Researcher: The target is HypB, a bacterial hydrogenase maturation factor. Where does our 75-residue minibinder sit on it?

Target sequence: MCQDCGCSLPRGDHHHHQLQANPQLNDKKTLSVIHKILDKNDVEAAHNRAHFEAQNVTAFNLMSSPGSGKTTLLEHLHQHTDLKYAVIEGDLETSRDADRLKAHGIDAYQIQTGSACHLDAFMVHGALHHVDLKNLDICFVENVGNLVCPASYDVGTHKNIVLVSVPEGDDKIEKYPVMFRRADLVLITKCDLLPYFDFSIEEAKAQLKKLNPEVQVITLSTKDAATFAPLVTWLTANQRPQEA

Starting binder: DEELRMLRRFVRKMIKVLERRGDEQSKRLAEQLKDLLNSEYGNNPRDLVFMINYVMQVLGPEKVREVIEEIDAMN

Here is the predicted structure of the unmutated complex.
């Protein structure tokens, strides 16, 4: 029986009543749906990762709050490194972010996320049809500007980079522990603003080490070219090892 | 659709269980789930699954098992 016409029941109403009368069965069914959705994403993420690996490209998932300057960082980075990179843009902003990157000679593709608060592996898979990975060192996946939603889904990248800006405050770390627990690198951006805000680099590092003892922390300002050197060093060191 | 209704109902039960547990972590998670459930993100099954998975990661496996058992007991 076809049930995609807006009907909520695969069979009659009395069959729906029986399912509701067995609450333990209903909750097991719901948990099964949750696991199915997560499992399907993980399979697709593994396929994405294999695509990157086949081309010797290291993929970084770039996450932050809205308006944190992820795109501006990527624009300036290309001036400070010989690493060849492309960007898959997942931010909810318009295609203008990808156009900005292209104007600087950076290969970029904009995903249209609609109302989704995060990228998933299927969205990234679709973008890989439009991005030529040949002769690249790195691919950045610029995730949706949200400190909660992007943390849960593997999109097929290799490492996670999280931006937190000085004006946002160091309290973001304890408020969003899953995001920072999964970070391989935290960039504290707009560090030229430290004198004007109540932001403690040492407190931020202490909080991050509690969540993830292996996390690395770099301070950065796009107004200070010298602050890019540690980031370039980190990106170079954290490319995938050559195949053994 | 049916998946969306099932997931939203599960999140509502999870909120009630977390509120009854009474510790500060559970209260904070319950408030976060309520806020997200009432946002535009609460109408997307994948965003709901994200919310559930986020709570599970914060709680850890032992507390998750306890919460799931309490949800099952509500029906």
């Amino acid at each position: 029986m076809c049930q995609d016409c807006g009907c909520s029941l695969p069979r009659g109403d009395h069959h729906h009543h029986q399912l509701q009368a067995n609450p333990q069965l209903n909750d097991k069914k719901t948990l099964s749906v949750i696991h199915k959705i997560l499992d399907k994403n993980d399979v697709e993420a593994a396929h994405n990762r294999a695509h990157f690996e086949a081309q010797n490209v290291t993929a970084f998932n770039l996450m932050s709050s809205p308006g944190s300057g992820k795109t501006t960082l990527l624009e300036h980075l290309h001036q400070h490194t010989d690493l060849k990179y492309a960007v898959i843009e997942g931010d909810l902003e318009t295609s203008r972010d990808a156009d900005r990157l292209k104007a600087h000679g950076i290969d970029a593709y904009q995903i249209q996320t609609g109302s989704a608060c995060h990228l998933d592996a299927f969205m990234v898979h679709g973008a890989l049809h439009h991005v030529d990975l040949k002769n690249l060192d790195i691919c950045f996946v610029e995730n949706v500007g949200n400190l909660v939603c992007p943390a849960s889904y593997d999109v097929g990248t290799h490492k996670n980079i999280v931006l937190v800006s000085v004006p946002e405050g160091d309290d973001k770390i304890e408020k969003y522990p899953v995001m920072f627990r999964r970070a391989d690198l935290v960039l504290i951006t707009k560090c030229d603003l430290l004198p004007y805000f109540d932001f403690s680099i040492e407190e931020a590092k202490a909080q991050l080490k509690k969540l993830n003892p292996e996390v690395q922390v770099i301070t950065l300002s796009t107004k200070d070219a010298a602050t890019f050197a540690p980031l370039v060093t980190w990106l170079t060191a954290n490319q995938r090892p050559q195949e053994a | 659709d049916e998946e969306l209704r099932m997931l939203r109902r599960f999140v509502r039960k999870m909120i009630k269980v977390l509120e009854r547990r009474g510790d500060e972590q559970s209260k904070r998670l319950a408030e976060q789930l309520k806020d997200l459930l009432n946002s535009e993100y609460g109408n997307n099954p994948r965003d709901l699954v994200f919310m559930i998975n986020y709570v599970m990661q914060v709680l850890g496996p032992e507390k998750v098992r306890e919460v799931i058992e309490e949800i099952d007991a509500m029906n």

Modeller: Binder helices 1 and 3 lie against a target helix bearing V33, I34, I37 and L38. Helix 3 also reaches target H118, D120, S152, Y153 and V178. Every structure and binding outcome here is computed, and none is measured.

Researcher: Take the starting binder as the working design. Y41→H: keep or toss?

Modeller: Predicted binding is about the same, so Y41 stays. Either ring in this binder loop rests against target C117, which suggests the contact doesn't require tyrosine.

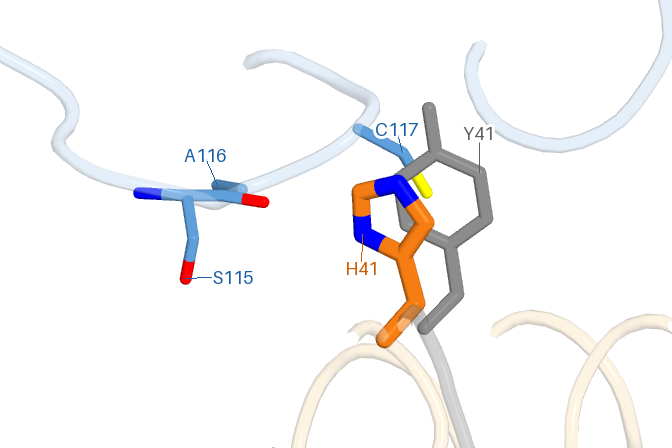
Y41→H beside target S115, A116 and C117, with the old side chain gray, the new one orange and target residues blue. Here and below, any dashes link polar atoms that lie close in one sampled model; the text goes by what most predictions agree on, which may be fewer bonds.

Researcher: How would you classify M6→Q with Q57→R?

Modeller: Affinity-reducing in the prediction, with no reliable pose. M6 lay against target K29 and T30, while Q57 touched target V178 and hydrogen-bonded to R182. Glutamine is more polar than methionine, and arginine could repel R182, but the two effects can't be separated.

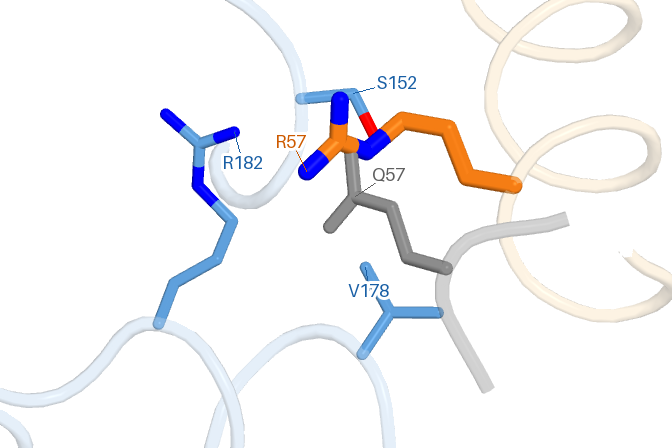
Q57→R near target S152, V178 and R182.

Researcher: How does V49→P with N75→F stack up against the working design?

Modeller: Behind it in predicted binding, and the docking is uncertain. V49 nestled against target I34, I37 and L38, and N75 touched target P23. Proline lacks a backbone NH and may distort helix 3, though the phenylalanine could also contribute.

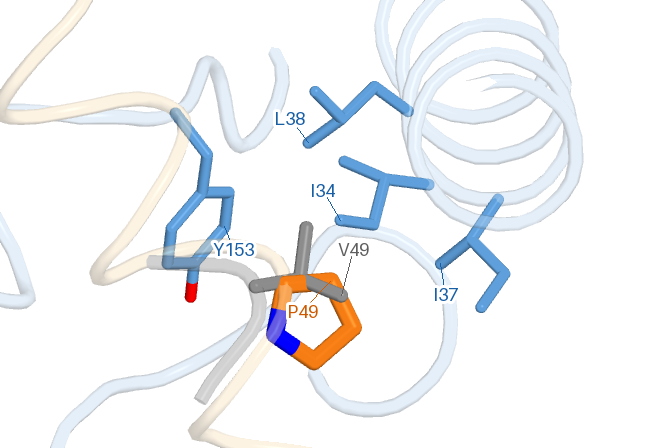
V49→P near target I34, I37, L38 and Y153.

Researcher: Imagine a version differing only by R9→Q and R46→T. How would its affinity compare?

Modeller: It should be comparable by prediction, so neither is adopted. Position 9 has no consistent contact either way. R46 made a salt bridge with target D120 and a backbone hydrogen bond to Y153, whereas threonine only grazes target I37. The contacts don't explain why that loss is tolerated.

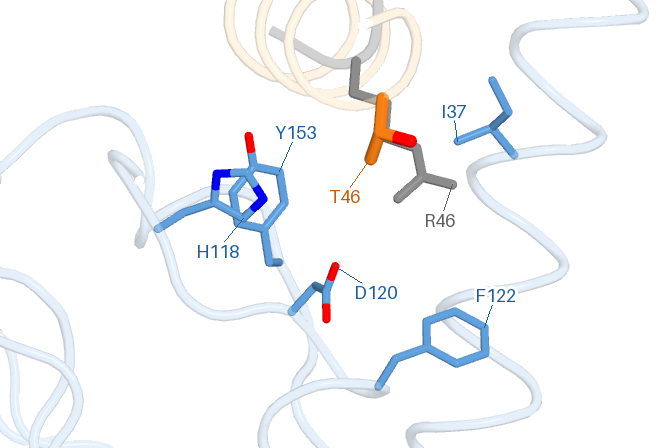
R46→T near target I37, D120 and Y153.

Researcher: F50→Y: keep or toss?

Modeller: Either, since modelled binding hardly moves, and F50 stays. Phenylalanine touched target V148, C149, S152 and Y153. Tyrosine trades the first two for L38, N41 and H118 and adds a backbone hydrogen bond to S152, apparently an even exchange.

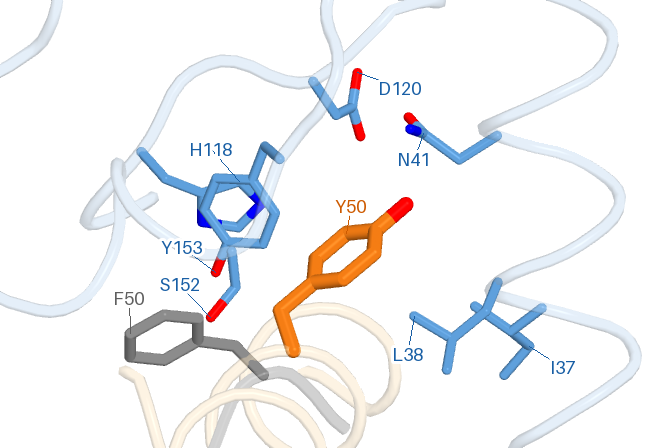
F50→Y among target L38, N41, H118, S152 and Y153.

Researcher: Where would you class M6→L?

Modeller: As affinity-enhancing in the model, making it the working design. Leucine retains target K29 but loses T30, while binder L7 gains target V33, and binder D72 no longer crowds the like charge of target D27. Leucine favors helices and is less flexible than methionine, so it may seat helix 1 better.

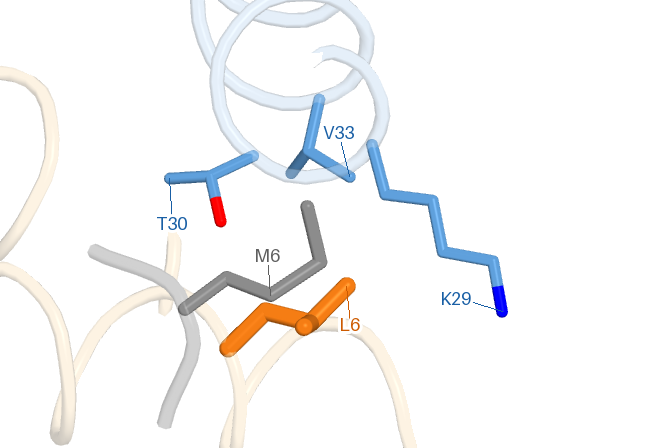
M6→L beside target K29, T30 and V33.

Researcher: How does the variant with L7→G, D47→Y and M56→N stack up?

Modeller: Far behind in predicted binding, without a dependable pose. L7 covered target V33 and I34, D47 hydrogen-bonded to target H118, and M56 touched target Q18. Glycine removes a hydrophobic side chain and can loosen a helix, but any of the three could be responsible.

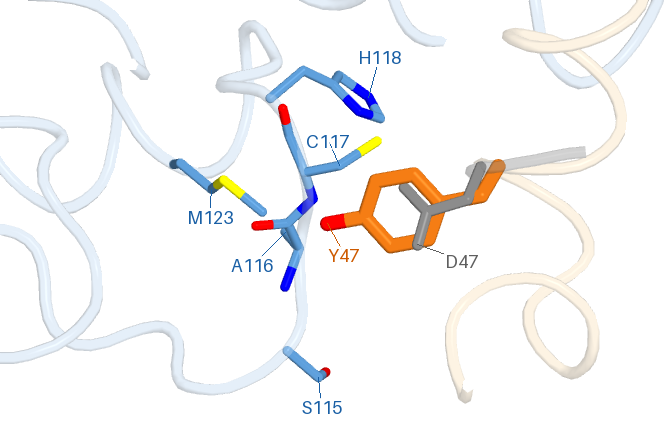
D47→Y laid onto the earlier design's pose, near target A116, C117 and H118.

Researcher: Suppose the only differences are L6→W and Q57→S. What happens to affinity?

Modeller: It is predicted to be much lower, and the binder has no clear placement. Tryptophan may be too bulky where L6 met target K29, and serine may be too short to reach target V178 and R182 as Q57 did.

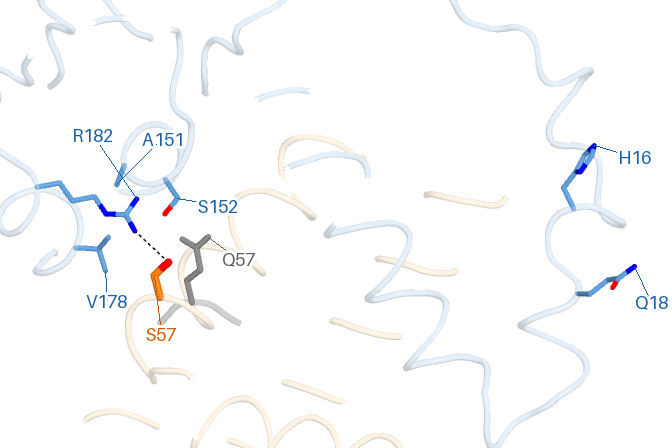
Q57→S near target S152, V178 and R182.

Researcher: L6→A, F50→L and Y54→R together: keep or toss?

Modeller: Toss, as computed binding worsens sharply and no convincing complex forms. L6 touched target K29, F50 met target H118, C149, S152 and Y153, and Y54 covered target V148 and V178. Shrinking two side chains and putting a charge against valines plausibly costs packing, in unknown shares.

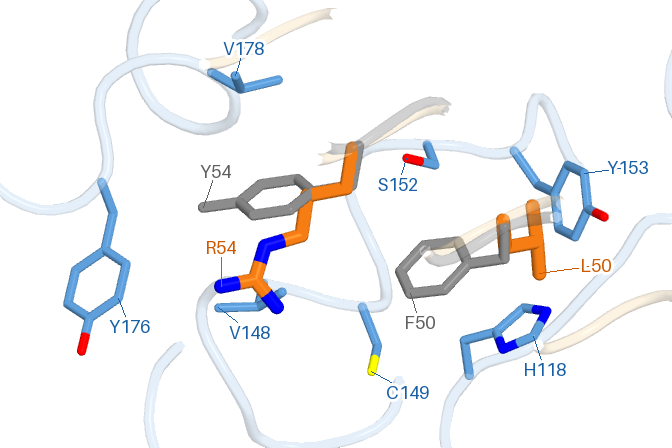
F50→L and Y54→R laid onto the earlier design's pose, near target H118, V148, Y153 and V178.

Researcher: What class does D72→L fall in?

Modeller: Affinity-reducing, as predicted. On binder helix 4, aspartate touched target L25 and N26 and hydrogen-bonded to the N26 backbone. Leucine moves to target D27, with a backbone hydrogen bond to Q24. This edge may suit a polar side chain better.

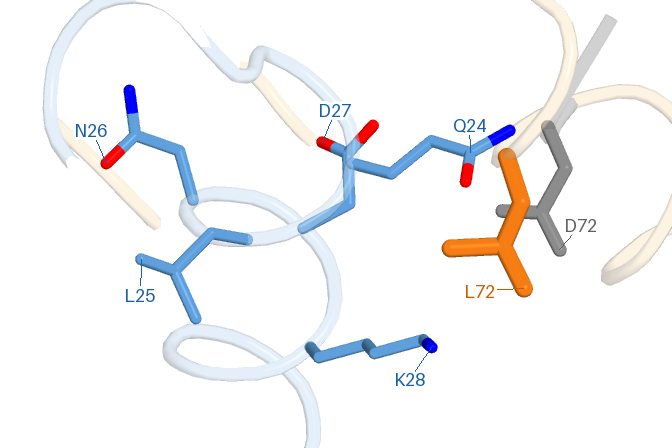
D72→L near target Q24, L25, N26 and D27.

Researcher: How do E3→I, Y41→F and F50→Y together stack up?

Modeller: Roughly level in predicted binding, so none carries forward. Isoleucine loses E3's salt bridge to target K36, F41 still covers target S115 through C117, and Y50 again makes a backbone hydrogen bond to target S152. The pose shifts, and gains may offset losses.

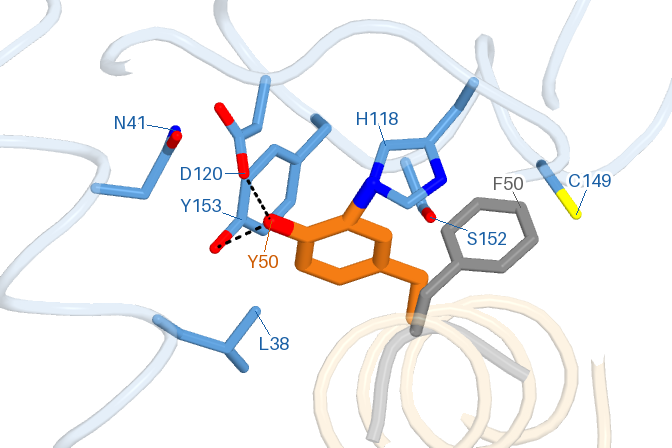
F50→Y near target L38, H118, S152 and Y153.

Researcher: Picture the working design with just E3→D and M56→F. How would affinity compare?

Modeller: Higher by prediction, and both are carried forward. The shorter acid preserves the contact with target V33 and the salt bridge to K36. M56 touched target Q18, while F56 only brushes target C5. Binder F10 and I68 regain target L31, so repacking may help, but the substituted residues' own contacts explain little.

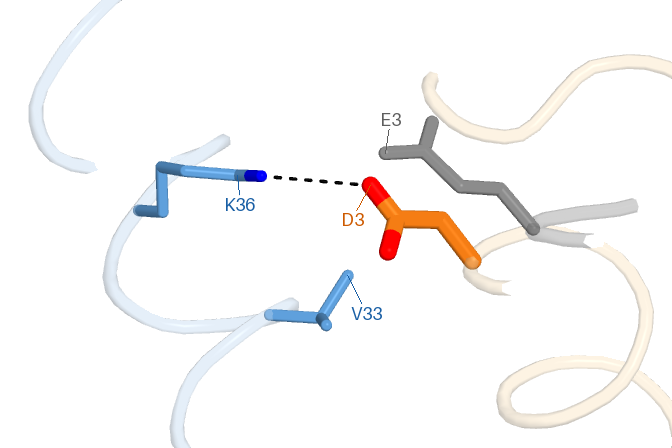
E3→D beside target V33 and K36.

Researcher: E2→Y, R9→Q and F56→V: keep or toss?

Modeller: Toss, because modelled binding is far weaker and the pose is unresolved. E2 had a salt bridge with target K29, while R9 and F56 only skimmed target N26 and C5. Losing the bridge could matter, as could valine's poor fit to helices. R9→Q was tolerated earlier, in different company.

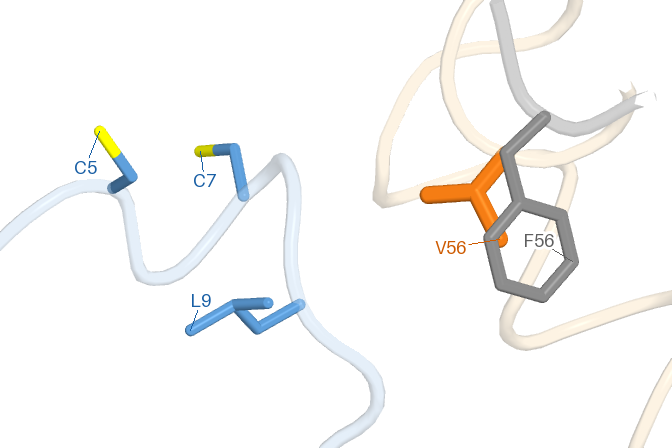
F56→V near target C5, C7 and L9.

Researcher: Classify the variant with D47→E, V49→A and V58→M.

Modeller: Affinity-enhancing in the prediction, and all three join the working design. Glutamate keeps the hydrogen bond to target H118 and also lies against it. Alanine holds target I34 and I37 but releases L38, which binder F50 picks up. Methionine extends from target V178 to P177. Longer reach on either side of a smaller residue may improve the fit, though no substitution is isolated.

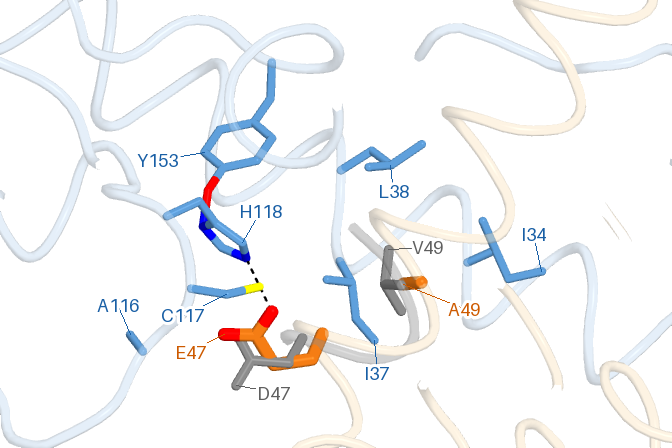
D47→E and V49→A near target I34, I37, L38 and H118.

Researcher: Where does Y54→I with I68→L stand against that design?

Modeller: Behind it on predicted binding. Tyrosine spanned target V148 and V178, whereas isoleucine touches V148 and S152. Binder Q57 loses V178 too. Position 68 has only glancing contact with target L31 either way, so uncovering V178 seems the likelier cause.

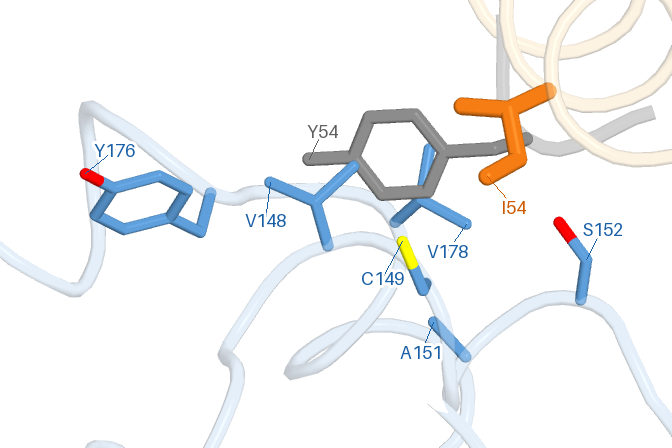
Y54→I near target V148, S152 and V178.

Researcher: If only Q57→Y and A73→T changed, how would affinity compare?

Modeller: We would expect it to be lower. Tyrosine keeps glutamine's contact with target V178 and adds R181, while position 73 stays clear of the target. The contacts give no obvious reason for the drop.

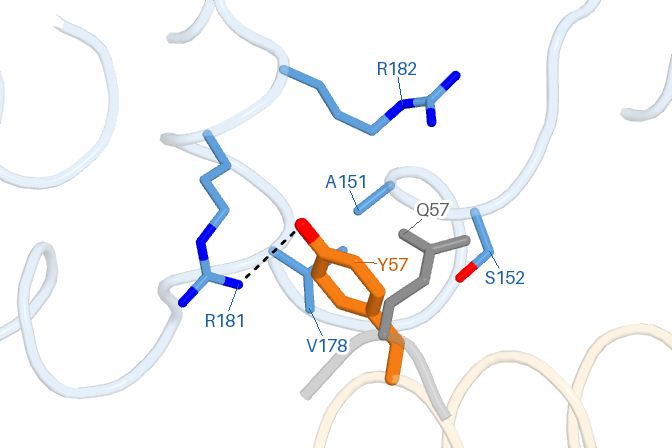
Q57→Y near target V178, R181 and R182.

Researcher: R9→N, E40→R and F50→Y: keep or toss?

Modeller: Keep all three, since predicted binding improves. N9 loses R9's faint contact with target N26, and R40 just reaches target G114, where E40 had no stable partner. Y50 gives up target N41 but hydrogen-bonds to D120, besides its backbone bond to S152. The D120 bond was absent when F50→Y came out level, so the tyrosine may depend on its surroundings, or the other substitutions may supply the gain.

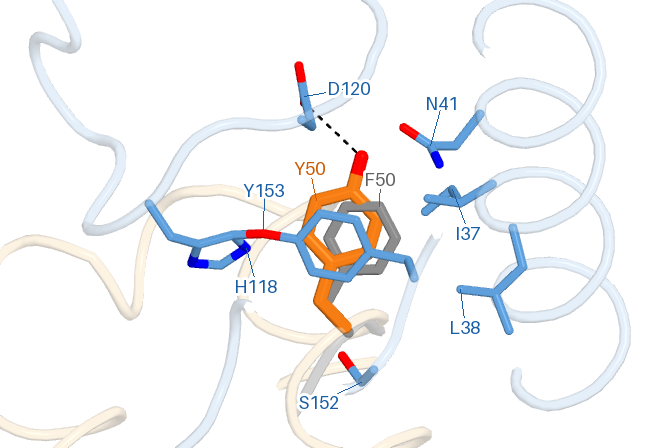
F50→Y among target L38, H118, D120, S152 and Y153.

Researcher: And how would you classify Y41→W with E47→D?

Modeller: Affinity-reducing in the model. Tryptophan gains target L92 and a hydrogen bond to the S115 backbone, but leaves C117. Aspartate loses glutamate's hydrogen bonds to target H118 and the C117 backbone. D47 did reach H118 in earlier designs, so the shorter acid and larger ring may sit poorly together.

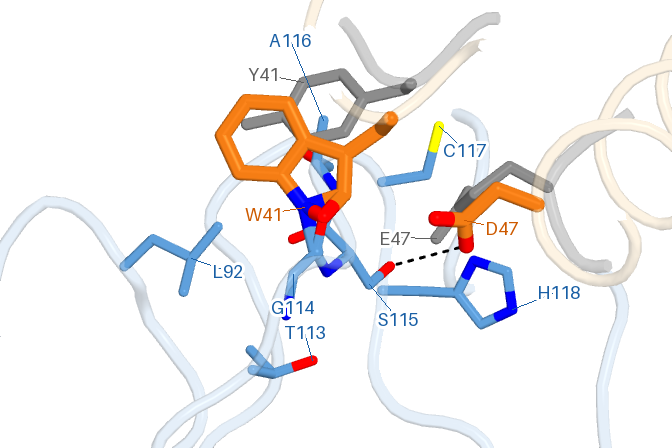
Y41→W and E47→D near target L92, S115, C117 and H118.

Researcher: Which design is best overall, and what does this target want?

Modeller: The best carries E3→D, M6→L, R9→N, E40→R, D47→E, V49→A, F50→Y, M56→F and V58→M. It is predicted to bind far better than the start, with a confidently modelled interface.

Final binder: DEDLRLLRNFVRKMIKVLERRGDEQSKRLAEQLKDLLNSRYGNNPRELAYMINYVFQMLGPEKVREVIEEIDAMN

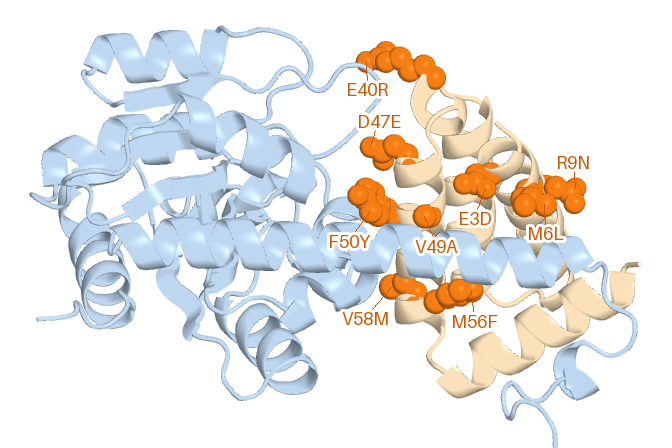
The whole final complex, with the target pale blue, the binder pale orange and side chains that differ from the start as orange spheres.

Modeller: The predictions favor nonpolar cover for the target helix from L31 to I37, supplied by binder L7, F10, A49, I52 and F56, with leucine nearby at 6. They favor an aromatic ring at binder 41 against target S115 through C117, glutamate at 47 reaching target H118, and tyrosine at 50 between target D120 and S152. Binder Y54, Q57 and M58 cover target V178. Binder R46 pairs with target D120, although that bridge looked dispensable early on.

They disfavor leucine in place of binder D72. More tentatively, because these came in combinations, they argue against proline or glycine in the contacting helices, polar, tiny or very bulky residues at 6, and replacing Y54 or Q57.